The binder covered a mostly helical surface of a Panacea domain-containing protein from Sneathia, where aromatic and other nonpolar side chains lie alongside glutamates, lysines and the end of the chain.

Target sequence: MEYDVLKIAKWLIKYNNFKNETEGEDLITNLKLQKLLYYAQSMSLGFNNKKIFSDRFEPWQHGPVLRKVYDEYKCYGSNGIEYTGENIKLDDETEEILKTTYEYFGKHSAWGLRNLTHSEKPWINAYRLSNLPENIAKEIYIDENEMKEQFIDKYI

Starting nanobody (VHH): QVQLVESGGGLVQAGGSLRLSCAASGYGLRYYTMGWFRQAPGKEREGVAAMNLVNGKTLYADSVKGRFTISRDKGKNTVYLQMDSLKPEDTATYYCAASFFKGFDSELAQWGQGTQVTVSS

The predicted pose of the binder on its target:
């Protein structure tokens, strides 16, 4: 079952906030949140051939972005995001993907993850398409099959 | 976080065989690669064999190809290292390791306590 992406975002923020409180990790920023969501979806596609959420990534200048999540957290600017709400229940498979994504990819800075996406075909191809004259007025999304293939090739 | 328990080490004569086992427990294991590393006194730890637990792909160090076989128990998170045609230079402490995805990141890898393999001439 696909989730509301804001629920997944909140789960990642809450997990990070716990790490901030217990281990002194920096609070997650909007930029880093976007990249972790990107790799979580890519991991789910690669390992399980399943989407965590239906929302599609756009190829922004600084990497893949989910507009819905960006708009929710743009009020923080470049500052760390805090979540003080209730615990968020997810199925075991989804929690494992999010924890693994956080532990593996979250070791990079937001800018480091941004640079990583810039070296990978899914963002490169979509960004190129979004800059073609015939596509200026179109919404271009990062191709999900390319996300799957890139993740398999590099990590599986 | 996973826990790794090795077994099967011991003393064996050159040309003999041993089978090492590594039982893994914990969450998220299906996204791991598991493998074996070894370290002889005065030498750097080196990779011996690895298996991607998702797709079953294996890798071997050149020094052990054709003599060692990594395998797994169906339905369990146990990997084995079958070591045949053992040589004195295979003498080392053997460590089971597990890490996310197809690589071993030393910061994120989980390690067993090691089991000694001694091959006498």
């Amino acid at each position: 079952m696909e989730y509301d992406v804001l629920k997944i975002a909140k789960w990642l923020i809450k997990y990070n906030n716990f790490k901030n409180e217990t281990e002194g990790e920096d609070l997650i920023t909007n930029l880093k949140l976007q990249k972790l969501l990107y790799y979580a979806q890519s991991m789910s596609l690669g390992f399980n051939n399943k989407k965590i959420f239906s929302d599609r990534f756009e190829p922004w200048q600084h990497g893949p972005v989910l507009r819905k999540v960006y708009d929710e957290y743009k009020c923080y600017g470049s500052n760390g995001i805090e979540y003080t709400g209730e615990n968020i229940k997810l199925d075991d498979e989804t929690e494992e993907i999010l924890k693994t994504t956080y532990e593996y990819f979250g070791k990079h800075s937001a800018w480091g993850l941004r640079n990583l996406t810039h070296s990978e075909k899914p963002w490169i191809n979509a960004y190129r398409l979004s800059n073609l004259p015939e596509n200026i007025a179109k919404e271009i999304y990062i191709d999900e099959n390319e996300m799957k293939e890139q993740f398999i090739d590099k990590y599986i | 976080q996973v826990q790794l328990v090795e077994s099967g080490g011991g003393l064996v004569q050159a040309g003999g065989s041993l089978r090492l086992s590594c039982a893994a427990s914990g969450y998220g294991l299906r996204y791991y690669t598991m493998g074996w590393f070894r370290q002889a006194p005065g030498k750097e730890r080196e990779g011996v064999a690895a298996m991607n637990l998702v797709n079953g792909k294996t890798l071997y160090a050149d020094s052990v190809k054709g003599r060692f076989t990594i395998s797994r128990d169906k339905g369990k998170n146990t990997v084995y290292l079958q070591m045949d045609s053992l040589k004195p230079e295979d003498t080392a402490t053997y460590y089971c390791a597990a890490s996310f995805f197809k690589g071993f990141d030393s910061e994120l890898a989980q390690w067993g306590q090691g089991t000694q393999v001694t091959v006498s001439s």

Residues are numbered sequentially along each chain, not by an antibody scheme. Structures and outcomes alike were computed, so every verdict reflects a predicted complex rather than an experiment.

## Design 1: positions 27 and 52

Swapping the binder's Tyr27 to Phe in CDR1 and Asn52 to Asp in CDR2 was predicted to be strongly deleterious relative to the start. Tyr27 had only grazed target Glu96, while Asn52 had hydrogen-bonded to the backbone of target Ile156. No reliable pose emerged, but Asp may have been the costlier swap, since it adds negative charge and cannot donate that bond.

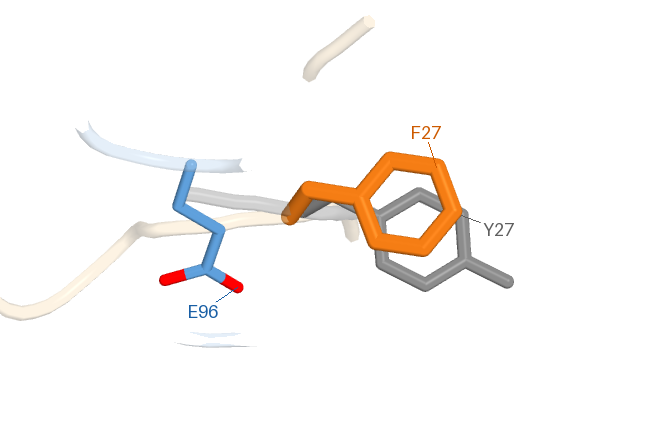
Tyr27 to Phe near target Glu96, laid onto the earlier pose, with the old side chain gray, the new one orange and target residues blue. Throughout, dashed lines are the polar contacts of just the one model drawn; some don't hold up in repeat predictions, and the text doesn't count them.

## Design 2: positions 30 and 101

With Arg30 to Gln in CDR1 and Phe101 to Arg in CDR3, the nanobody was predicted to bind much more weakly. Phe101 had nestled among target Met43, Phe47, Thr100, Tyr104, Phe105, Phe151 and Tyr155. In a shifted pose, Arg101 instead hydrogen-bonded to the backbone of target Ile152, Asp153 and Ile156. Position 30 traded a salt bridge with target Glu93 for a hydrogen bond to Glu96. The new polar contacts apparently could not replace what was lost.

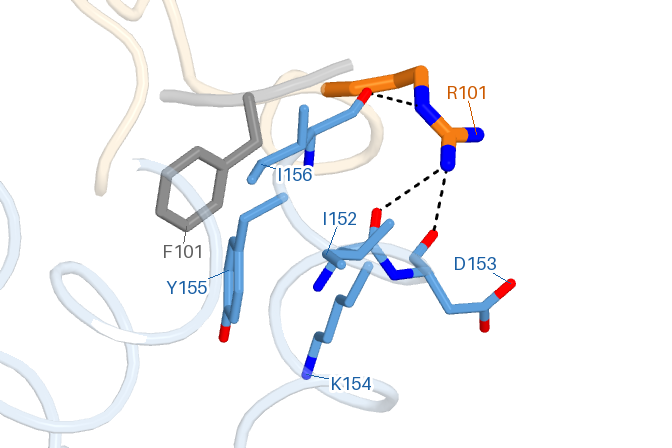
Phe101 to Arg beside target Ile152 through Ile156, with the old binder laid onto the new pose.

## Design 3: positions 54 and 108

Val54 to Leu in CDR2 and Leu108 to Phe in CDR3 were together predicted to be strongly deleterious. Val54 had rested against target Phe47, and Leu108 against target Tyr104 and Lys107. The variant could not be placed confidently, leaving it unexplained why these larger nonpolar side chains fared so poorly.

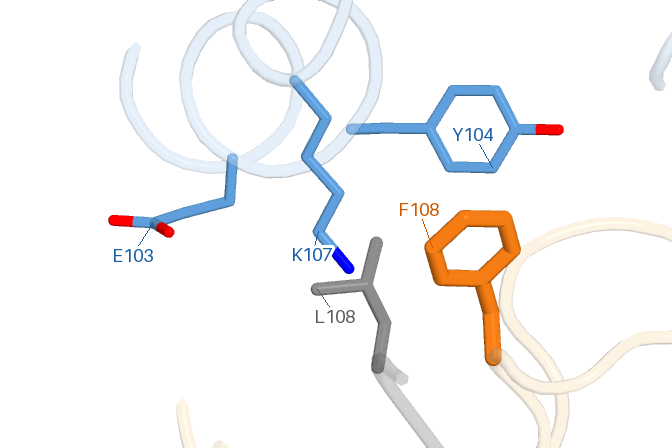
Leu108 to Phe near target Glu103, Tyr104 and Lys107.

## Design 4: position 101

Much weaker binding was predicted for Phe101 to Met alone. The modelled pose was uncertain, but the target's aromatic cluster around Phe47, Tyr104 and Tyr155 probably suits a flat, rigid ring better than a flexible chain, even a nonpolar one.

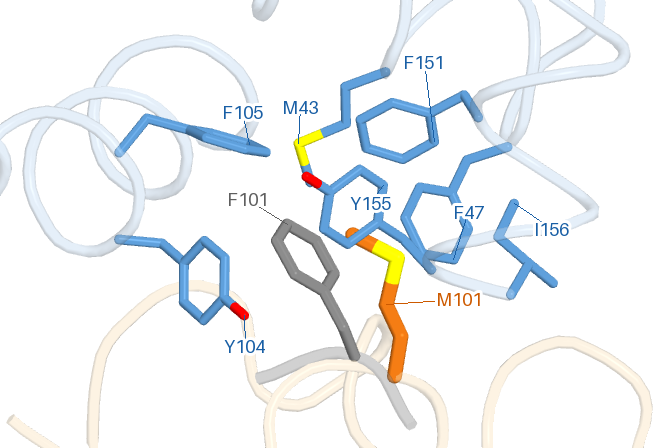
Phe101 to Met among target Met43, Phe47, Tyr104, Phe105, Phe151 and Tyr155.

## Design 5: positions 31 and 100

The design with Tyr31 to Phe in CDR1 and Phe100 to Tyr in CDR3 was predicted to bind more tightly, and replaced the start as the current lead. Phe31 kept the contacts with target Met43, Phe47 and Glu96 and added Thr100. Tyr100 still lay against target Thr100 and Tyr104, and now hydrogen-bonded to Glu103.

Elsewhere, binder Tyr27 gained packing and a hydrogen bond with target Glu103, and the binder's Gly28 backbone bonded to target Glu96, while binder Asp105 lost its salt bridge to target Lys107. Removing a hydroxyl from a largely nonpolar spot and adding one beside a carboxylate could both have helped, though neither swap was tested alone.

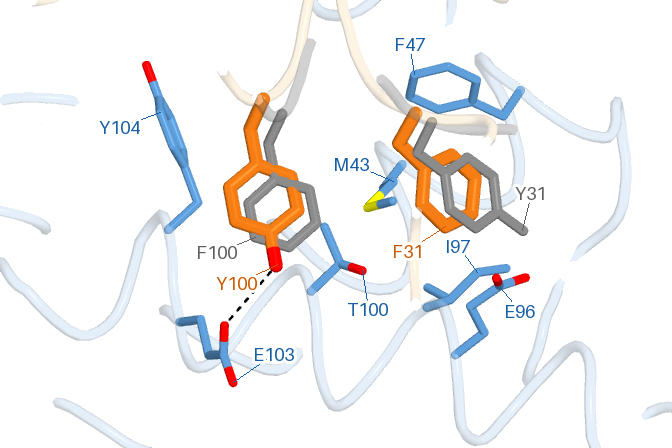
Tyr31 to Phe and Phe100 to Tyr with target Met43, Phe47, Glu96, Thr100, Glu103 and Tyr104.

## Design 6: position 30

Arg30 to Leu was predicted to be strongly deleterious. In the current lead, Arg30 hydrogen-bonded to target Asn48 and formed salt bridges with Glu93 and Glu96. A leucine side chain can do neither, which may explain why no dependable pose was found.

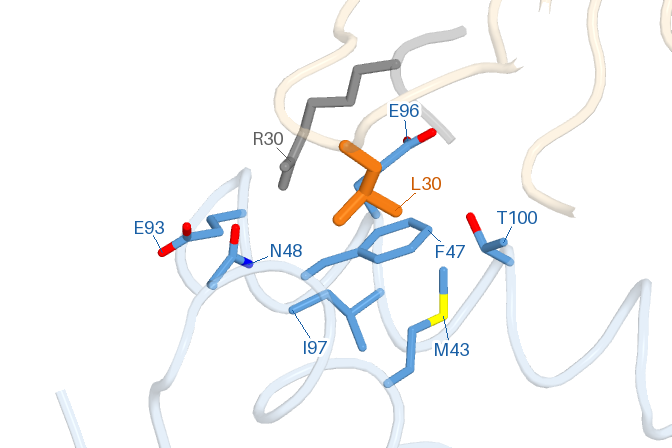
Arg30 to Leu near target Phe47, Asn48, Glu93 and Glu96.

## Design 7: positions 101 and 102

Combining Phe101 to Gln with Lys102 to Ile in CDR3 gave much weaker predicted binding and no settled pose. Lys102 had lain along target Lys154, Tyr155 and Ile156, hydrogen-bonding to the Asp153 backbone and pairing main chains with Tyr155. Isoleucine lacks lysine's reach and amine, but replacing the binder's Phe101 with a polar amide might have been damaging enough by itself.

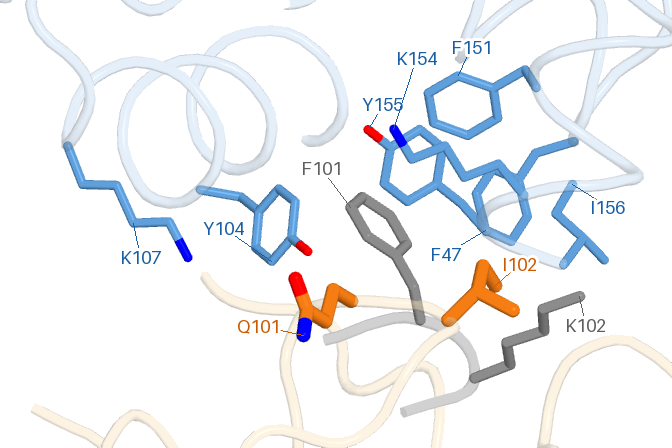
Phe101 to Gln and Lys102 to Ile, laid onto the earlier pose, near target Phe47, Tyr104, Lys154 and Tyr155.

## Design 8: position 30

After Arg30 to Tyr, the nanobody was predicted to bind much more weakly than the current lead. Its placement was unresolved. Tyrosine can donate a hydrogen bond, so the result suggests that arginine's charge or flexibility also mattered beside target Glu93 and Glu96.

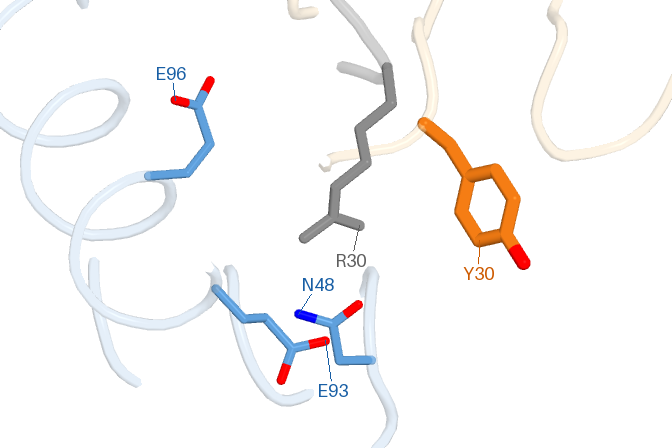
Arg30 to Tyr beside target Asn48, Glu93 and Glu96.

## Design 9: positions 30 and 102

The pair Arg30 to Trp and Lys102 to Ile was predicted to be highly deleterious, and yielded no trustworthy complex. It removed two positive side chains, one facing the target's glutamates and the other its chain end. Either loss could have contributed.

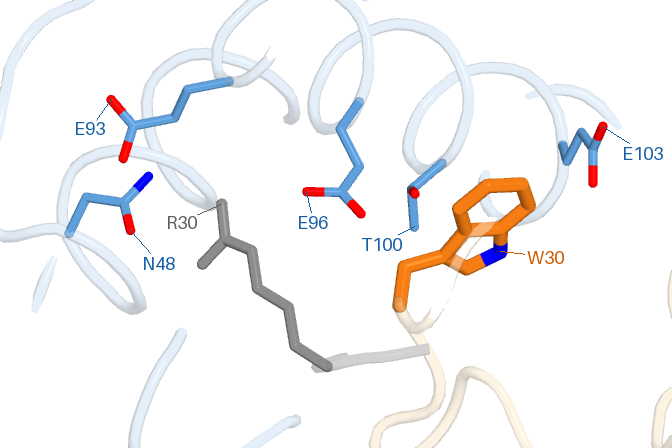
Arg30 to Trp, laid onto the earlier pose, near target Asn48, Glu93 and Glu96.

## Design 10: position 55

Weaker binding was predicted for Asn55 to Phe in CDR2. The ring touched target Ile156 but gave up asparagine's hydrogen bond to that residue's backbone, probably a poor exchange. The binder also lost Tyr27's packing on target Glu103, Gly28's bond to target Glu96 and Arg30's salt bridge with target Glu93.

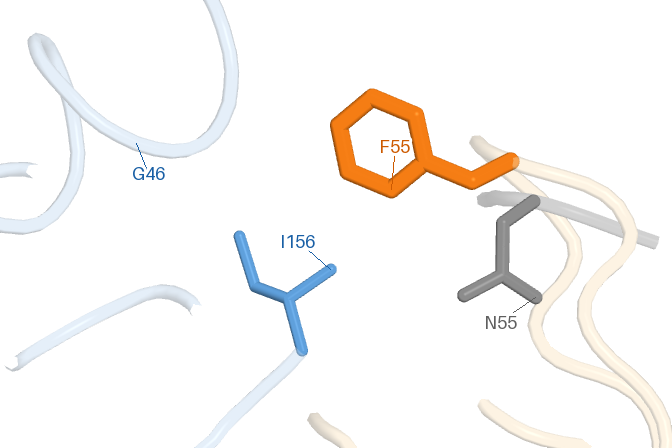
Asn55 to Phe beside target Gly46 and Ile156.

## Design 11: positions 30 and 31

Arg30 to Glu with Phe31 to Asp was predicted to be strongly deleterious. The swaps removed arginine's salt bridges and the ring that had covered target Met43 and Phe47. Repulsion of the two new carboxylates by target Glu93 and Glu96 is plausible, although there was no clear pose to show it.

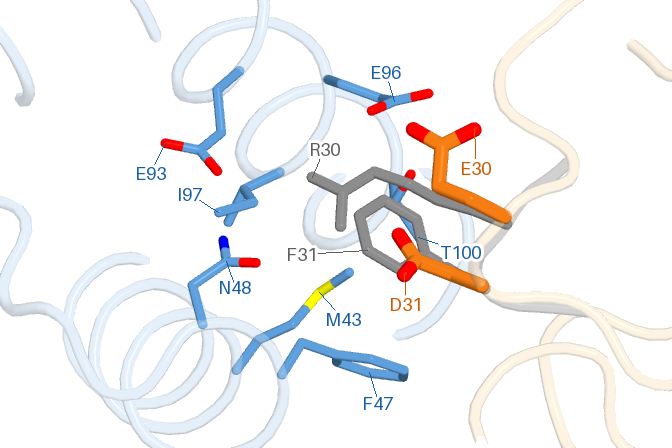
Arg30 to Glu and Phe31 to Asp, laid onto the earlier pose, near target Met43, Phe47, Glu93 and Glu96.

## Design 12: positions 55 and 108

The design carrying Asn55 to Leu and Leu108 to Glu was predicted to bind more weakly. Leu55 offered target Ile156 packing in place of a hydrogen bond. Glu108 kept leucine's contact with target Lys107, adding a salt bridge to it and packing against Tyr104. Those gains apparently did not offset the change at position 55 and the loss of the bonds from binder Gly28 and Arg30 to target Glu96 and Glu93, respectively.

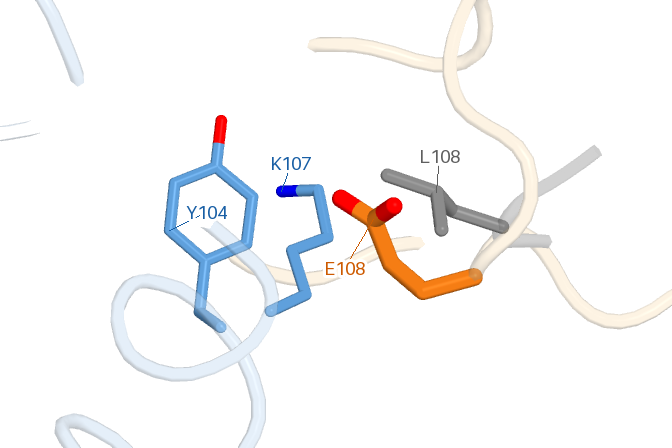
Leu108 to Glu beside target Tyr104 and Lys107.

## Design 13: position 54

Val54 to Phe was predicted to be beneficial, and joined Phe31 and Tyr100 in the current lead. Like valine, the ring touched target Phe47 and Ile156, and it may have covered them more fully. The gain came despite the binder losing Tyr27's packing on target Glu103, along with the Gly28 hydrogen bond and Arg30 salt bridge to target Glu96.

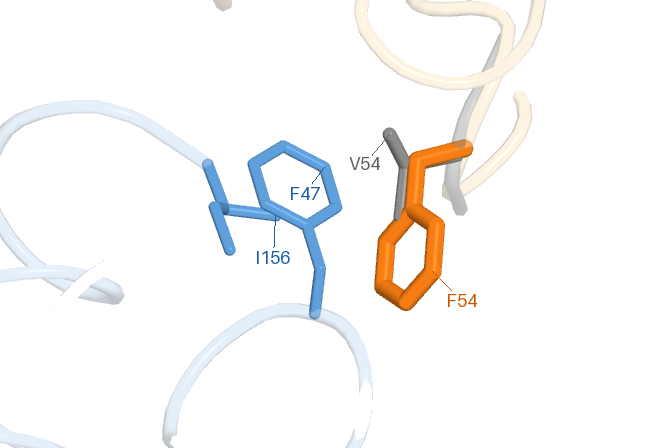
Val54 to Phe beside target Phe47 and Ile156.

## Design 14: position 30

With Arg30 to Pro, predicted binding was much weaker, and the nanobody had no well-defined position. In the current lead, Arg30 retained its hydrogen bond to target Asn48. Proline removed that donor and the positive charge, and may also have distorted CDR1.

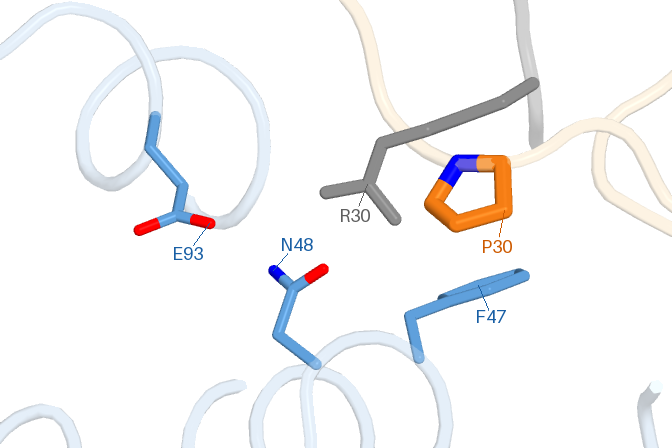
Arg30 to Pro near target Phe47, Asn48 and Glu93.

## Design 15: position 54

Phe54 to Ile was predicted to be deleterious. Isoleucine still touched target Phe47 and Ile156, and the CDR1 contacts lost in design 13 returned. The contacts alone therefore do not explain the result, though a broad ring may fit this spot better than a branched chain.

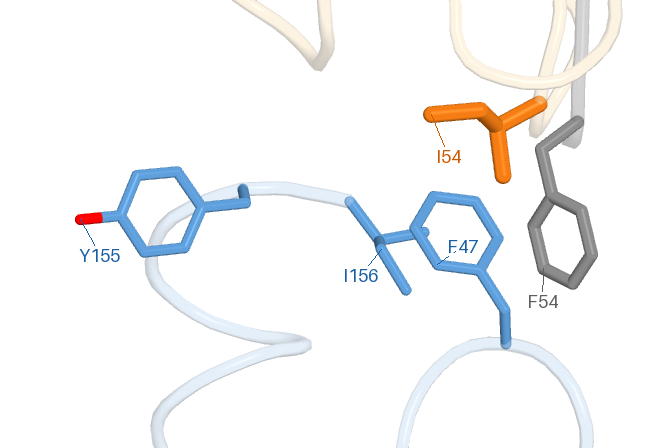
Phe54 to Ile near target Phe47, Tyr155 and Ile156.

## The resulting nanobody and the target's preferences

Design 13 was the best overall, carrying Tyr31 to Phe, Val54 to Phe and Phe100 to Tyr. It was predicted to bind much more tightly than the start, with moderate confidence in the modelled interface.

Final sequence: QVQLVESGGGLVQAGGSLRLSCAASGYGLRFYTMGWFRQAPGKEREGVAAMNLFNGKTLYADSVKGRFTISRDKGKNTVYLQMDSLKPEDTATYYCAASYFKGFDSELAQWGQGTQVTVSS

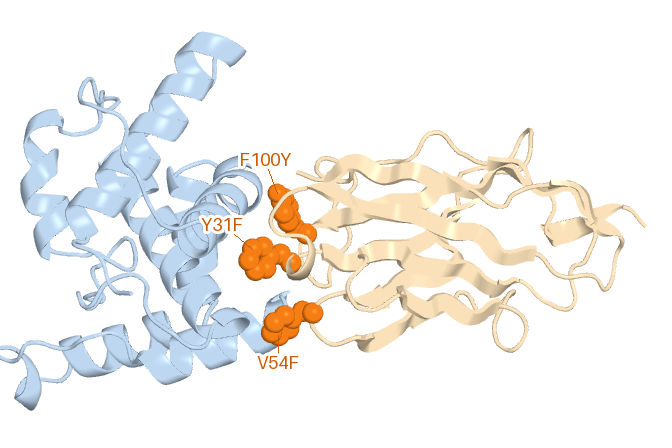
The whole final complex, with the target pale blue, the binder pale orange and the side chains that differ from the start as orange spheres.

The predictions favored an aromatic core on the binder: Phe101 in the target's aromatic cluster, Phe54 against target Phe47 and Ile156, and, as a pair, Phe31 by target Met43 and Phe47 with Tyr100 reaching target Glu103. Around that core, they favored keeping Arg30 near the target's Asn48 and glutamates, and Asn55 bonded to the backbone at its chain end. Binder Asn52 and Lys102 also bonded to that terminal stretch, while Leu108 lay against target Tyr104 and Lys107. These three were changed only alongside other swaps, so the case for keeping each is less certain.

The predictions argued against non-aromatic residues at binder position 101, replacements for Arg30, nonpolar side chains at 55 and an acidic pair at 30 and 31.